Student: The target is a methyl-accepting chemotaxis protein, with this sequence: MASQWHSQVSQKLFMARTLLKQAQNVPSAEPEAQAPGTDQALLREAAIQGATELMIRARRLLLNLIAQLYQHRSAEPATLAELAGLIGEETNEVRQLRELERQAGSWWNHLEQLETAQSRPAEPRKTVSADNIIAISAETGPDRSGTALLNTVGAMKIFADDLAEQHSEW

The starting minibinder is: NNLSKYEKERLIIAAYAVGGLLYQMLIEKYGKASEEELVKQWRDLLDVDDPEVIKFFRDYIRKTYLNQ

Tutor: All the structures and binding effects we discuss are computed, and only experiments could confirm them.

Student: What happens in the first round, with Y6T and L46Q in the binder?

Tutor: The modelled interface deteriorates sharply. Y6, on the binder's first helix, lies against target Q118 through P121 and hydrogen-bonds to the backbone of Q118 and R120. L46, on the second helix, rests on target L54, while its backbone bonds to target R57. The variant cannot be placed reliably. Threonine has less reach and glutamine is more polar, so either could be responsible.

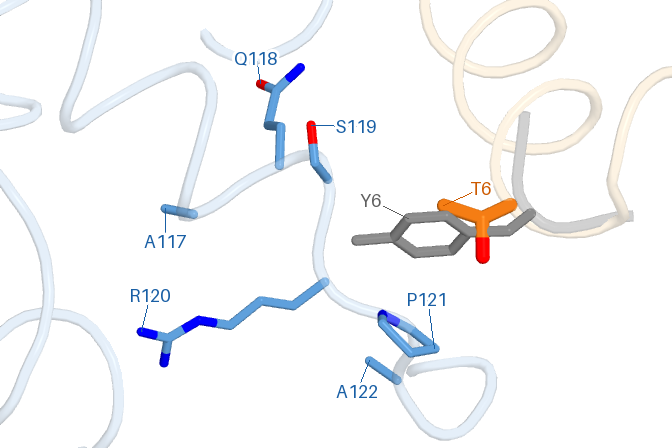
Y6T overlaid on the earlier pose near target Q118 to P121, with the old side chain gray, the new one orange and target residues blue. The close-ups each come from a single predicted structure, whose polar contacts are dashed; a bond that most other predictions lack is treated as absent in the text.

Student: What about R10M with L45R?

Tutor: Again the modelled interface deteriorates greatly, with no dependable pose. Binder R10 forms a salt bridge with target E53, which uncharged methionine cannot keep. Binder L45 nestles against target K12, M15 and L54, where arginine would bring a positive charge beside a lysine and two greasy side chains. Both are plausible costs, but this round cannot separate them.

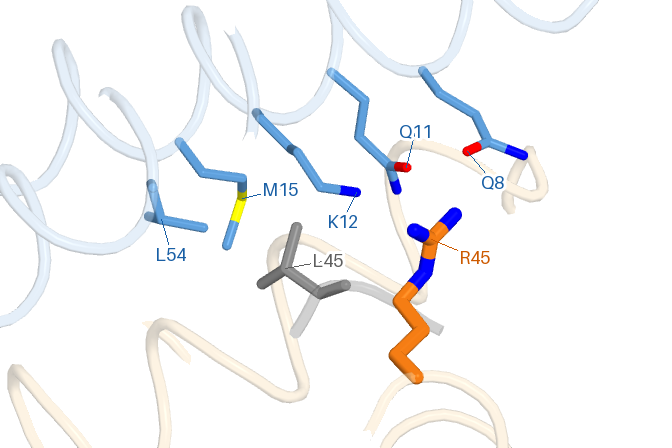
L45R overlaid on the earlier pose beside target K12, M15 and L54.

Student: And I13L alone?

Tutor: The modelled interface deteriorates. Binder I13 sits on the first helix against target A46 and Q49, and with leucine the binding position becomes uncertain. The two residues are equally large but branch at different carbons, which suggests that shape matters here.

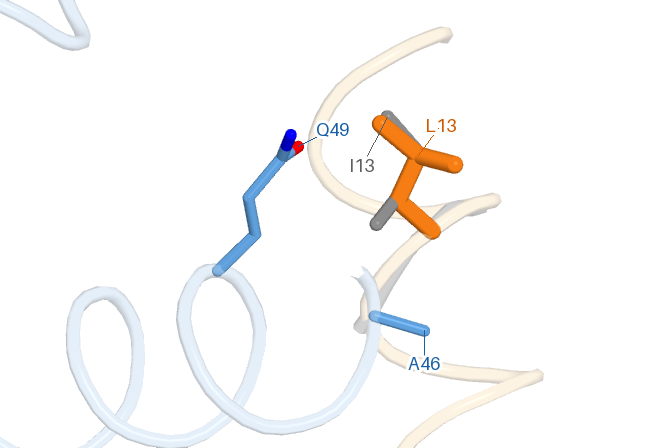
I13L overlaid on the earlier pose beside target A46 and Q49.

Student: Suppose Y6D accompanies L46Q.

Tutor: That brings a large deterioration in the modelled interface, and no reliable placement. Aspartate is too short to cover the target stretch that tyrosine lies along, and glutamine again puts a polar group by target L54. Both pairs containing L46Q fare badly, but each also removes the tyrosine, so the blame stays unassigned.

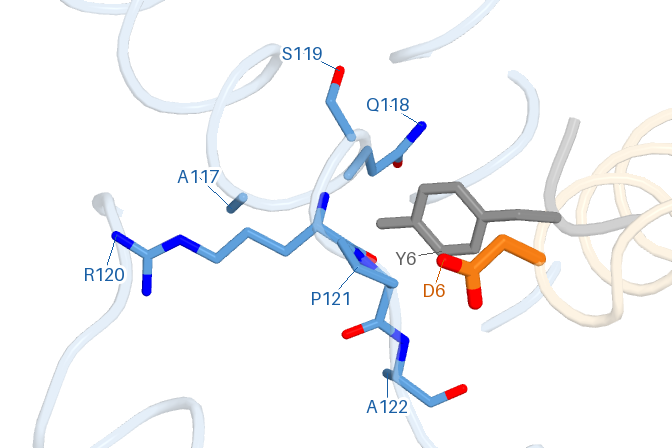
Y6D overlaid on the earlier pose near target Q118 to P121.

Student: How does L46M fare?

Tutor: The modelled interface improves greatly, and this becomes the baseline. Like leucine, methionine touches target L54 and keeps the backbone hydrogen bond to target R57. Elsewhere, binder Y6 loses its contact with target S119. A flexible, unbranched side chain may settle more easily here, though the contacts do not explain so large a gain.

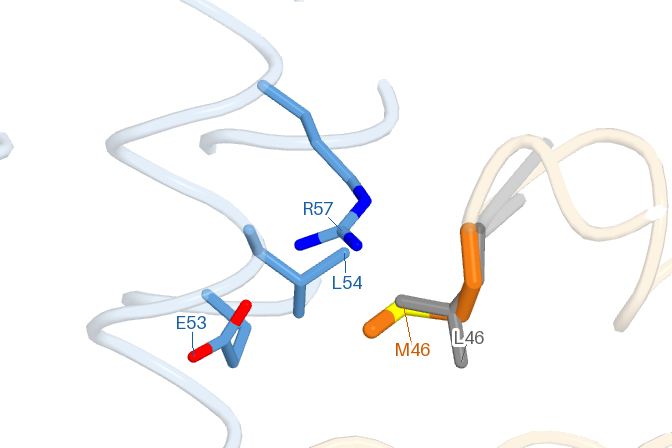
L46M with target E53, L54 and R57.

Student: With M46 in place, what does Y6R do?

Tutor: It improves the modelled interface and is carried forward. In this comparison, tyrosine and arginine both rest against target P121, so no new contact accounts for the result. Arginine is long and offers several hydrogen-bond donors, which may suit the exposed backbone where the target's helix gives way to a loop.

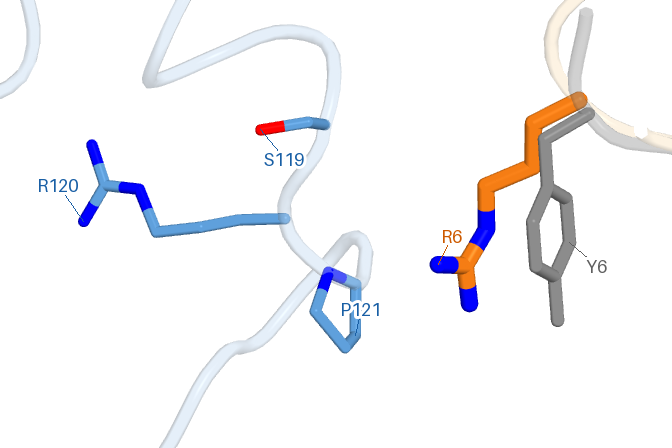
Y6R with target S119, R120 and P121.

Student: Next come L11I and A15S, both on the binder's first helix.

Tutor: The modelled interface improves, so both join the baseline. Binder position 11 only grazes target R57 with either side chain, and position 15 has no lasting target contact before or after. Elsewhere, the backbone of binder D44 gains a hydrogen bond to target K12, while binder M46 loses contact with target L54. The pair may subtly shift how the binder's helices sit, but neither mutation can be credited alone.

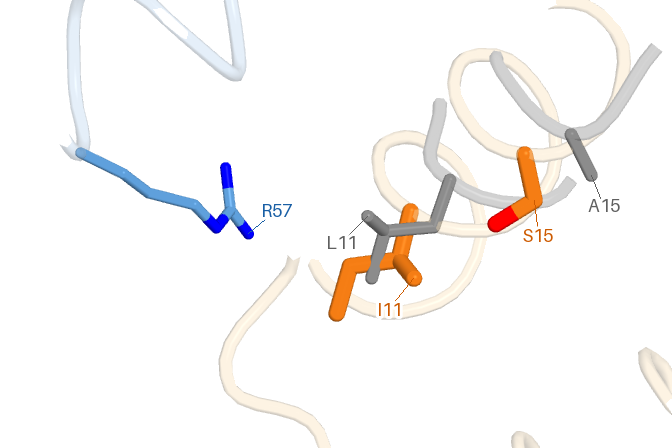
L11I and A15S, shown with target R57.

Student: What comes of R10Q with L21M?

Tutor: A steep deterioration of the modelled interface, with no trustworthy pose. In the baseline, binder R10 pairs with target E53, touches Q118 and hydrogen-bonds to S119. Glutamine can make hydrogen bonds but cannot supply the charge. Binder L21 fits against target M15, T18 and L19, and methionine could alter that fit, so either mutation may contribute.

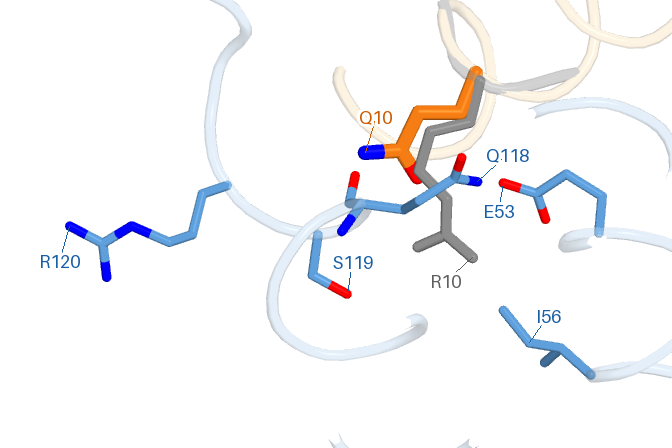
R10Q overlaid on the earlier pose near target E53, Q118 and S119.

Student: How about Q24L?

Tutor: The modelled interface deteriorates markedly. Binder Q24, on the first helix, hydrogen-bonds to target Q22, whereas leucine finds no consistent partner. Binder R6 also stops resting on target R120, although binder M46 regains target L54. The likely lesson is that this spot needs a polar group to meet the target's amide.

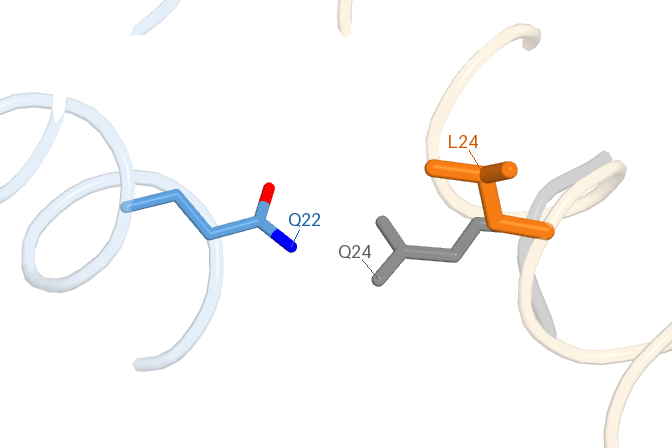
Q24L with target Q22.

Student: What if A14 becomes methionine, A14M?

Tutor: The modelled interface deteriorates badly, and the binder has no clear placement. Binder A14 holds its small methyl group against target E53, the same glutamate that pairs with binder R10. There is probably too little room between the helices for a long side chain.

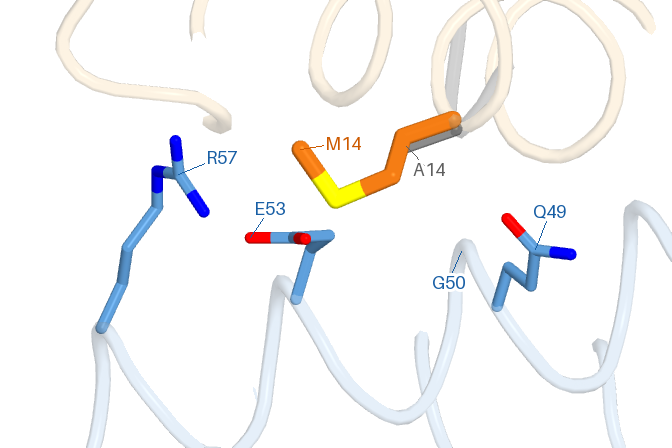
A14M overlaid on the earlier pose near target Q49, G50, E53 and R57.

Student: And A14H, at the same position?

Tutor: Here too the modelled interface deteriorates severely, without a convincing pose. Histidine could in principle hydrogen-bond to target E53, but its ring needs far more space than alanine. With a greasy chain and a polar ring both faring poorly, size is the simplest explanation.

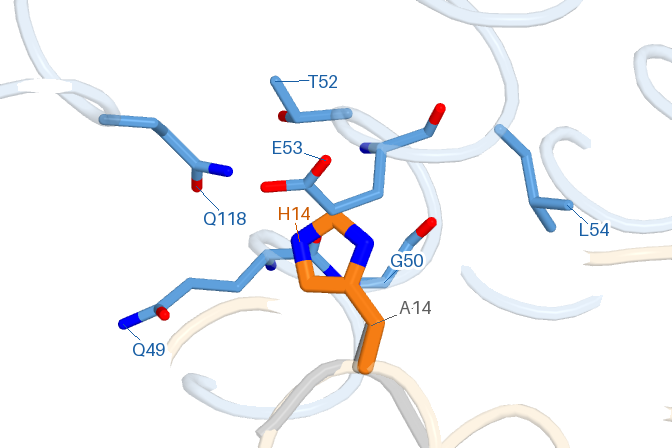
A14H overlaid on the earlier pose near target Q49, G50 and E53.

Student: What does I13L do together with L45F?

Tutor: The modelled interface suffers a large deterioration, and no pose is dependable. In the baseline, binder I13 touches target Q49, while binder L45 is surrounded by target Q11, K12, M15 and L54 and bonds to K12 through its backbone. A rigid aromatic ring may crowd that site. However, I13L was already unfavorable on the starting design, so phenylalanine's share is unclear.

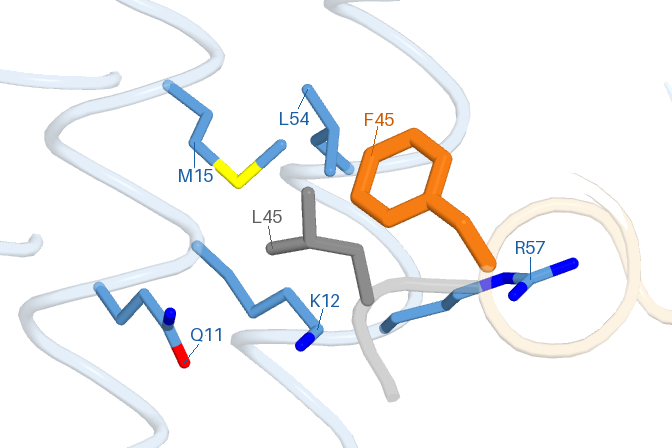
L45F with target Q11, K12, M15 and L54.

Student: How does M46F compare with the baseline?

Tutor: It makes the modelled interface deteriorate considerably. Binder M46 contributes a backbone hydrogen bond to target R57. Phenylalanine keeps that and also presses against target E53, L54 and R57, but binder Q24 loses its bond to target Q22. The ring may be tilting the binder, so that added contact in one place costs an interaction farther away.

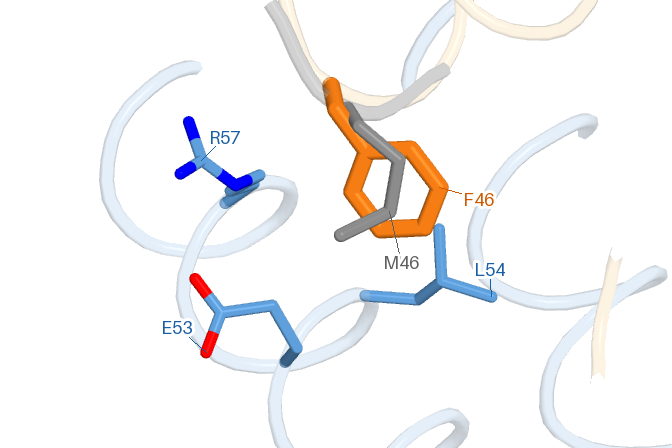
M46F with target E53, L54 and R57.

Student: What is the result of L21Y?

Tutor: The modelled interface deteriorates substantially. Of leucine's three target partners, tyrosine keeps M15 and T18 but loses L19. Binder M25, a helical turn away, also comes off target M15. The larger ring seems to disturb the close fit along this mostly hydrophobic patch.

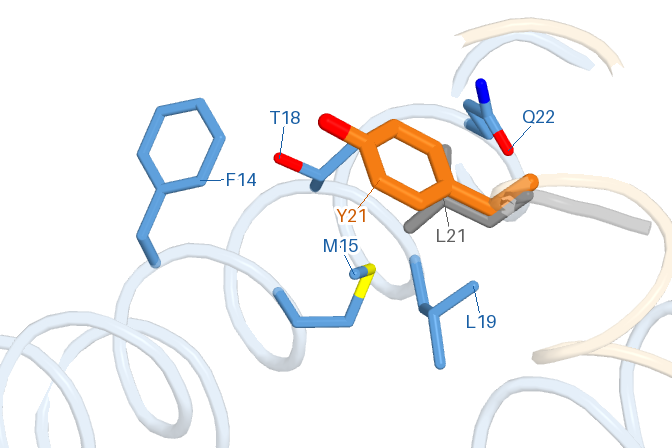
L21Y with target M15, T18 and L19.

Student: And R6D combined with M25Q?

Tutor: Together they make the modelled interface deteriorate sharply. In the current baseline, binder R6 hydrogen-bonds to the backbone of target Q118 and R120 and lies against R120. Aspartate, short and lacking donors, makes no persistent contact. Glutamine at binder position 25 still touches target M15, and binder M46 regains target L54. The lost contacts point toward R6D, though a more polar residue at 25 could also cost something.

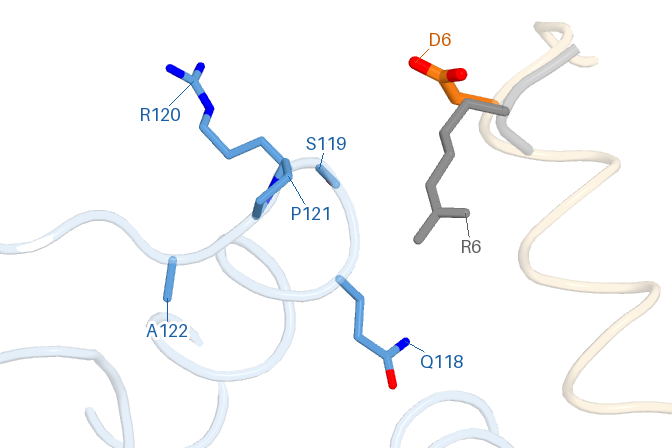
R6D with target Q118, S119, R120 and P121.

Student: What happens with L21W?

Tutor: The deterioration in the modelled interface is large. Tryptophan keeps target T18 and L19 and reaches Q22, but gives up M15. Binder Q24 loses its bond to target Q22, and binder R6 loses both its bond to target Q118 and its packing against R120. Binder M46 does recover target L54. As with tyrosine, extra bulk appears to unsettle contacts elsewhere along the helix.

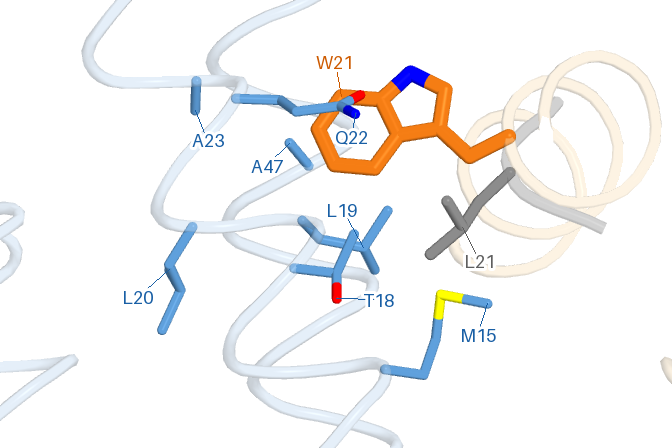
L21W with target M15, T18, L19 and Q22.

Student: How about R10Q with L21A?

Tutor: The modelled interface deteriorates heavily, leaving the binder without a reliable position. Glutamine gives up the charge pairing with target E53, and alanine is probably too short to cover target M15, T18 and L19 as leucine does. Every variant lacking binder R10 fares badly, but each carries a second mutation, so the salt bridge's importance remains an inference.

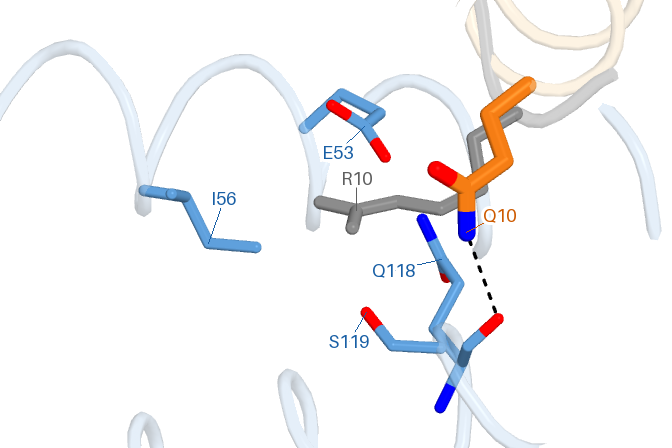
R10Q with target E53, I56, Q118 and S119.

Student: Which design comes out best overall?

Tutor: The baseline carrying Y6R, L11I, A15S and L46M. Its modelled interface improves greatly on the starting one and is predicted with confidence. Its sequence is: NNLSKREKERIIIASYAVGGLLYQMLIEKYGKASEEELVKQWRDLMDVDDPEVIKFFRDYIRKTYLNQ

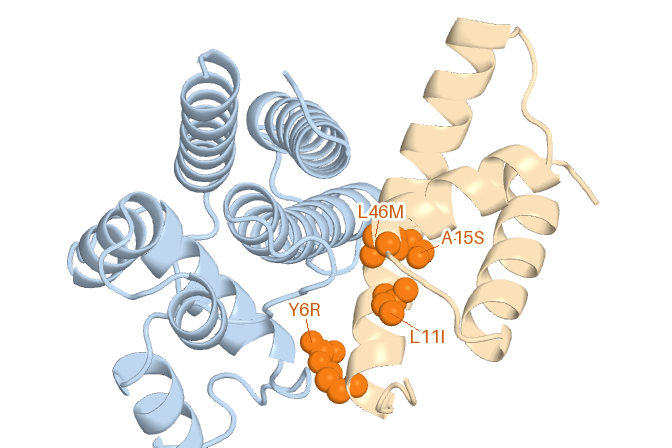
The final complex, with the target pale blue, the binder pale orange and the side chains that differ from the start as orange spheres.

Student: So what does this target want from a binder?

Tutor: The predictions favor a closely fitting first helix with polar contacts toward each end. At one end, binder R6 reaches the backbone of target Q118 and R120, and binder R10 pairs with target E53. At the other, binder Q24 bonds to target Q22. Between them, the binder does best with isoleucine at 13, a small alanine at 14 and leucine at 21. Binder A17 also rests on target L19 and A46, and binder L22 and M25 on target M15, although none of those three is varied alone.

On the second helix, the predictions favor leucine at 45, against target M15 and L54, and flexible methionine at 46, with the backbone of binder residues 44 to 46 bonding to target K12 and R57. I11 and S15 help as a pair, apparently indirectly.

They disfavor larger residues at binder position 14, aromatic rings at 21 and 46, and leucine at 13 or 24. Short side chains at 6, loss of the charge at 10, and arginine or phenylalanine at 45 also look risky, though that evidence comes only from paired mutations. On this surface, a matching shape and well-placed polar partners are predicted to serve binding better than added bulk.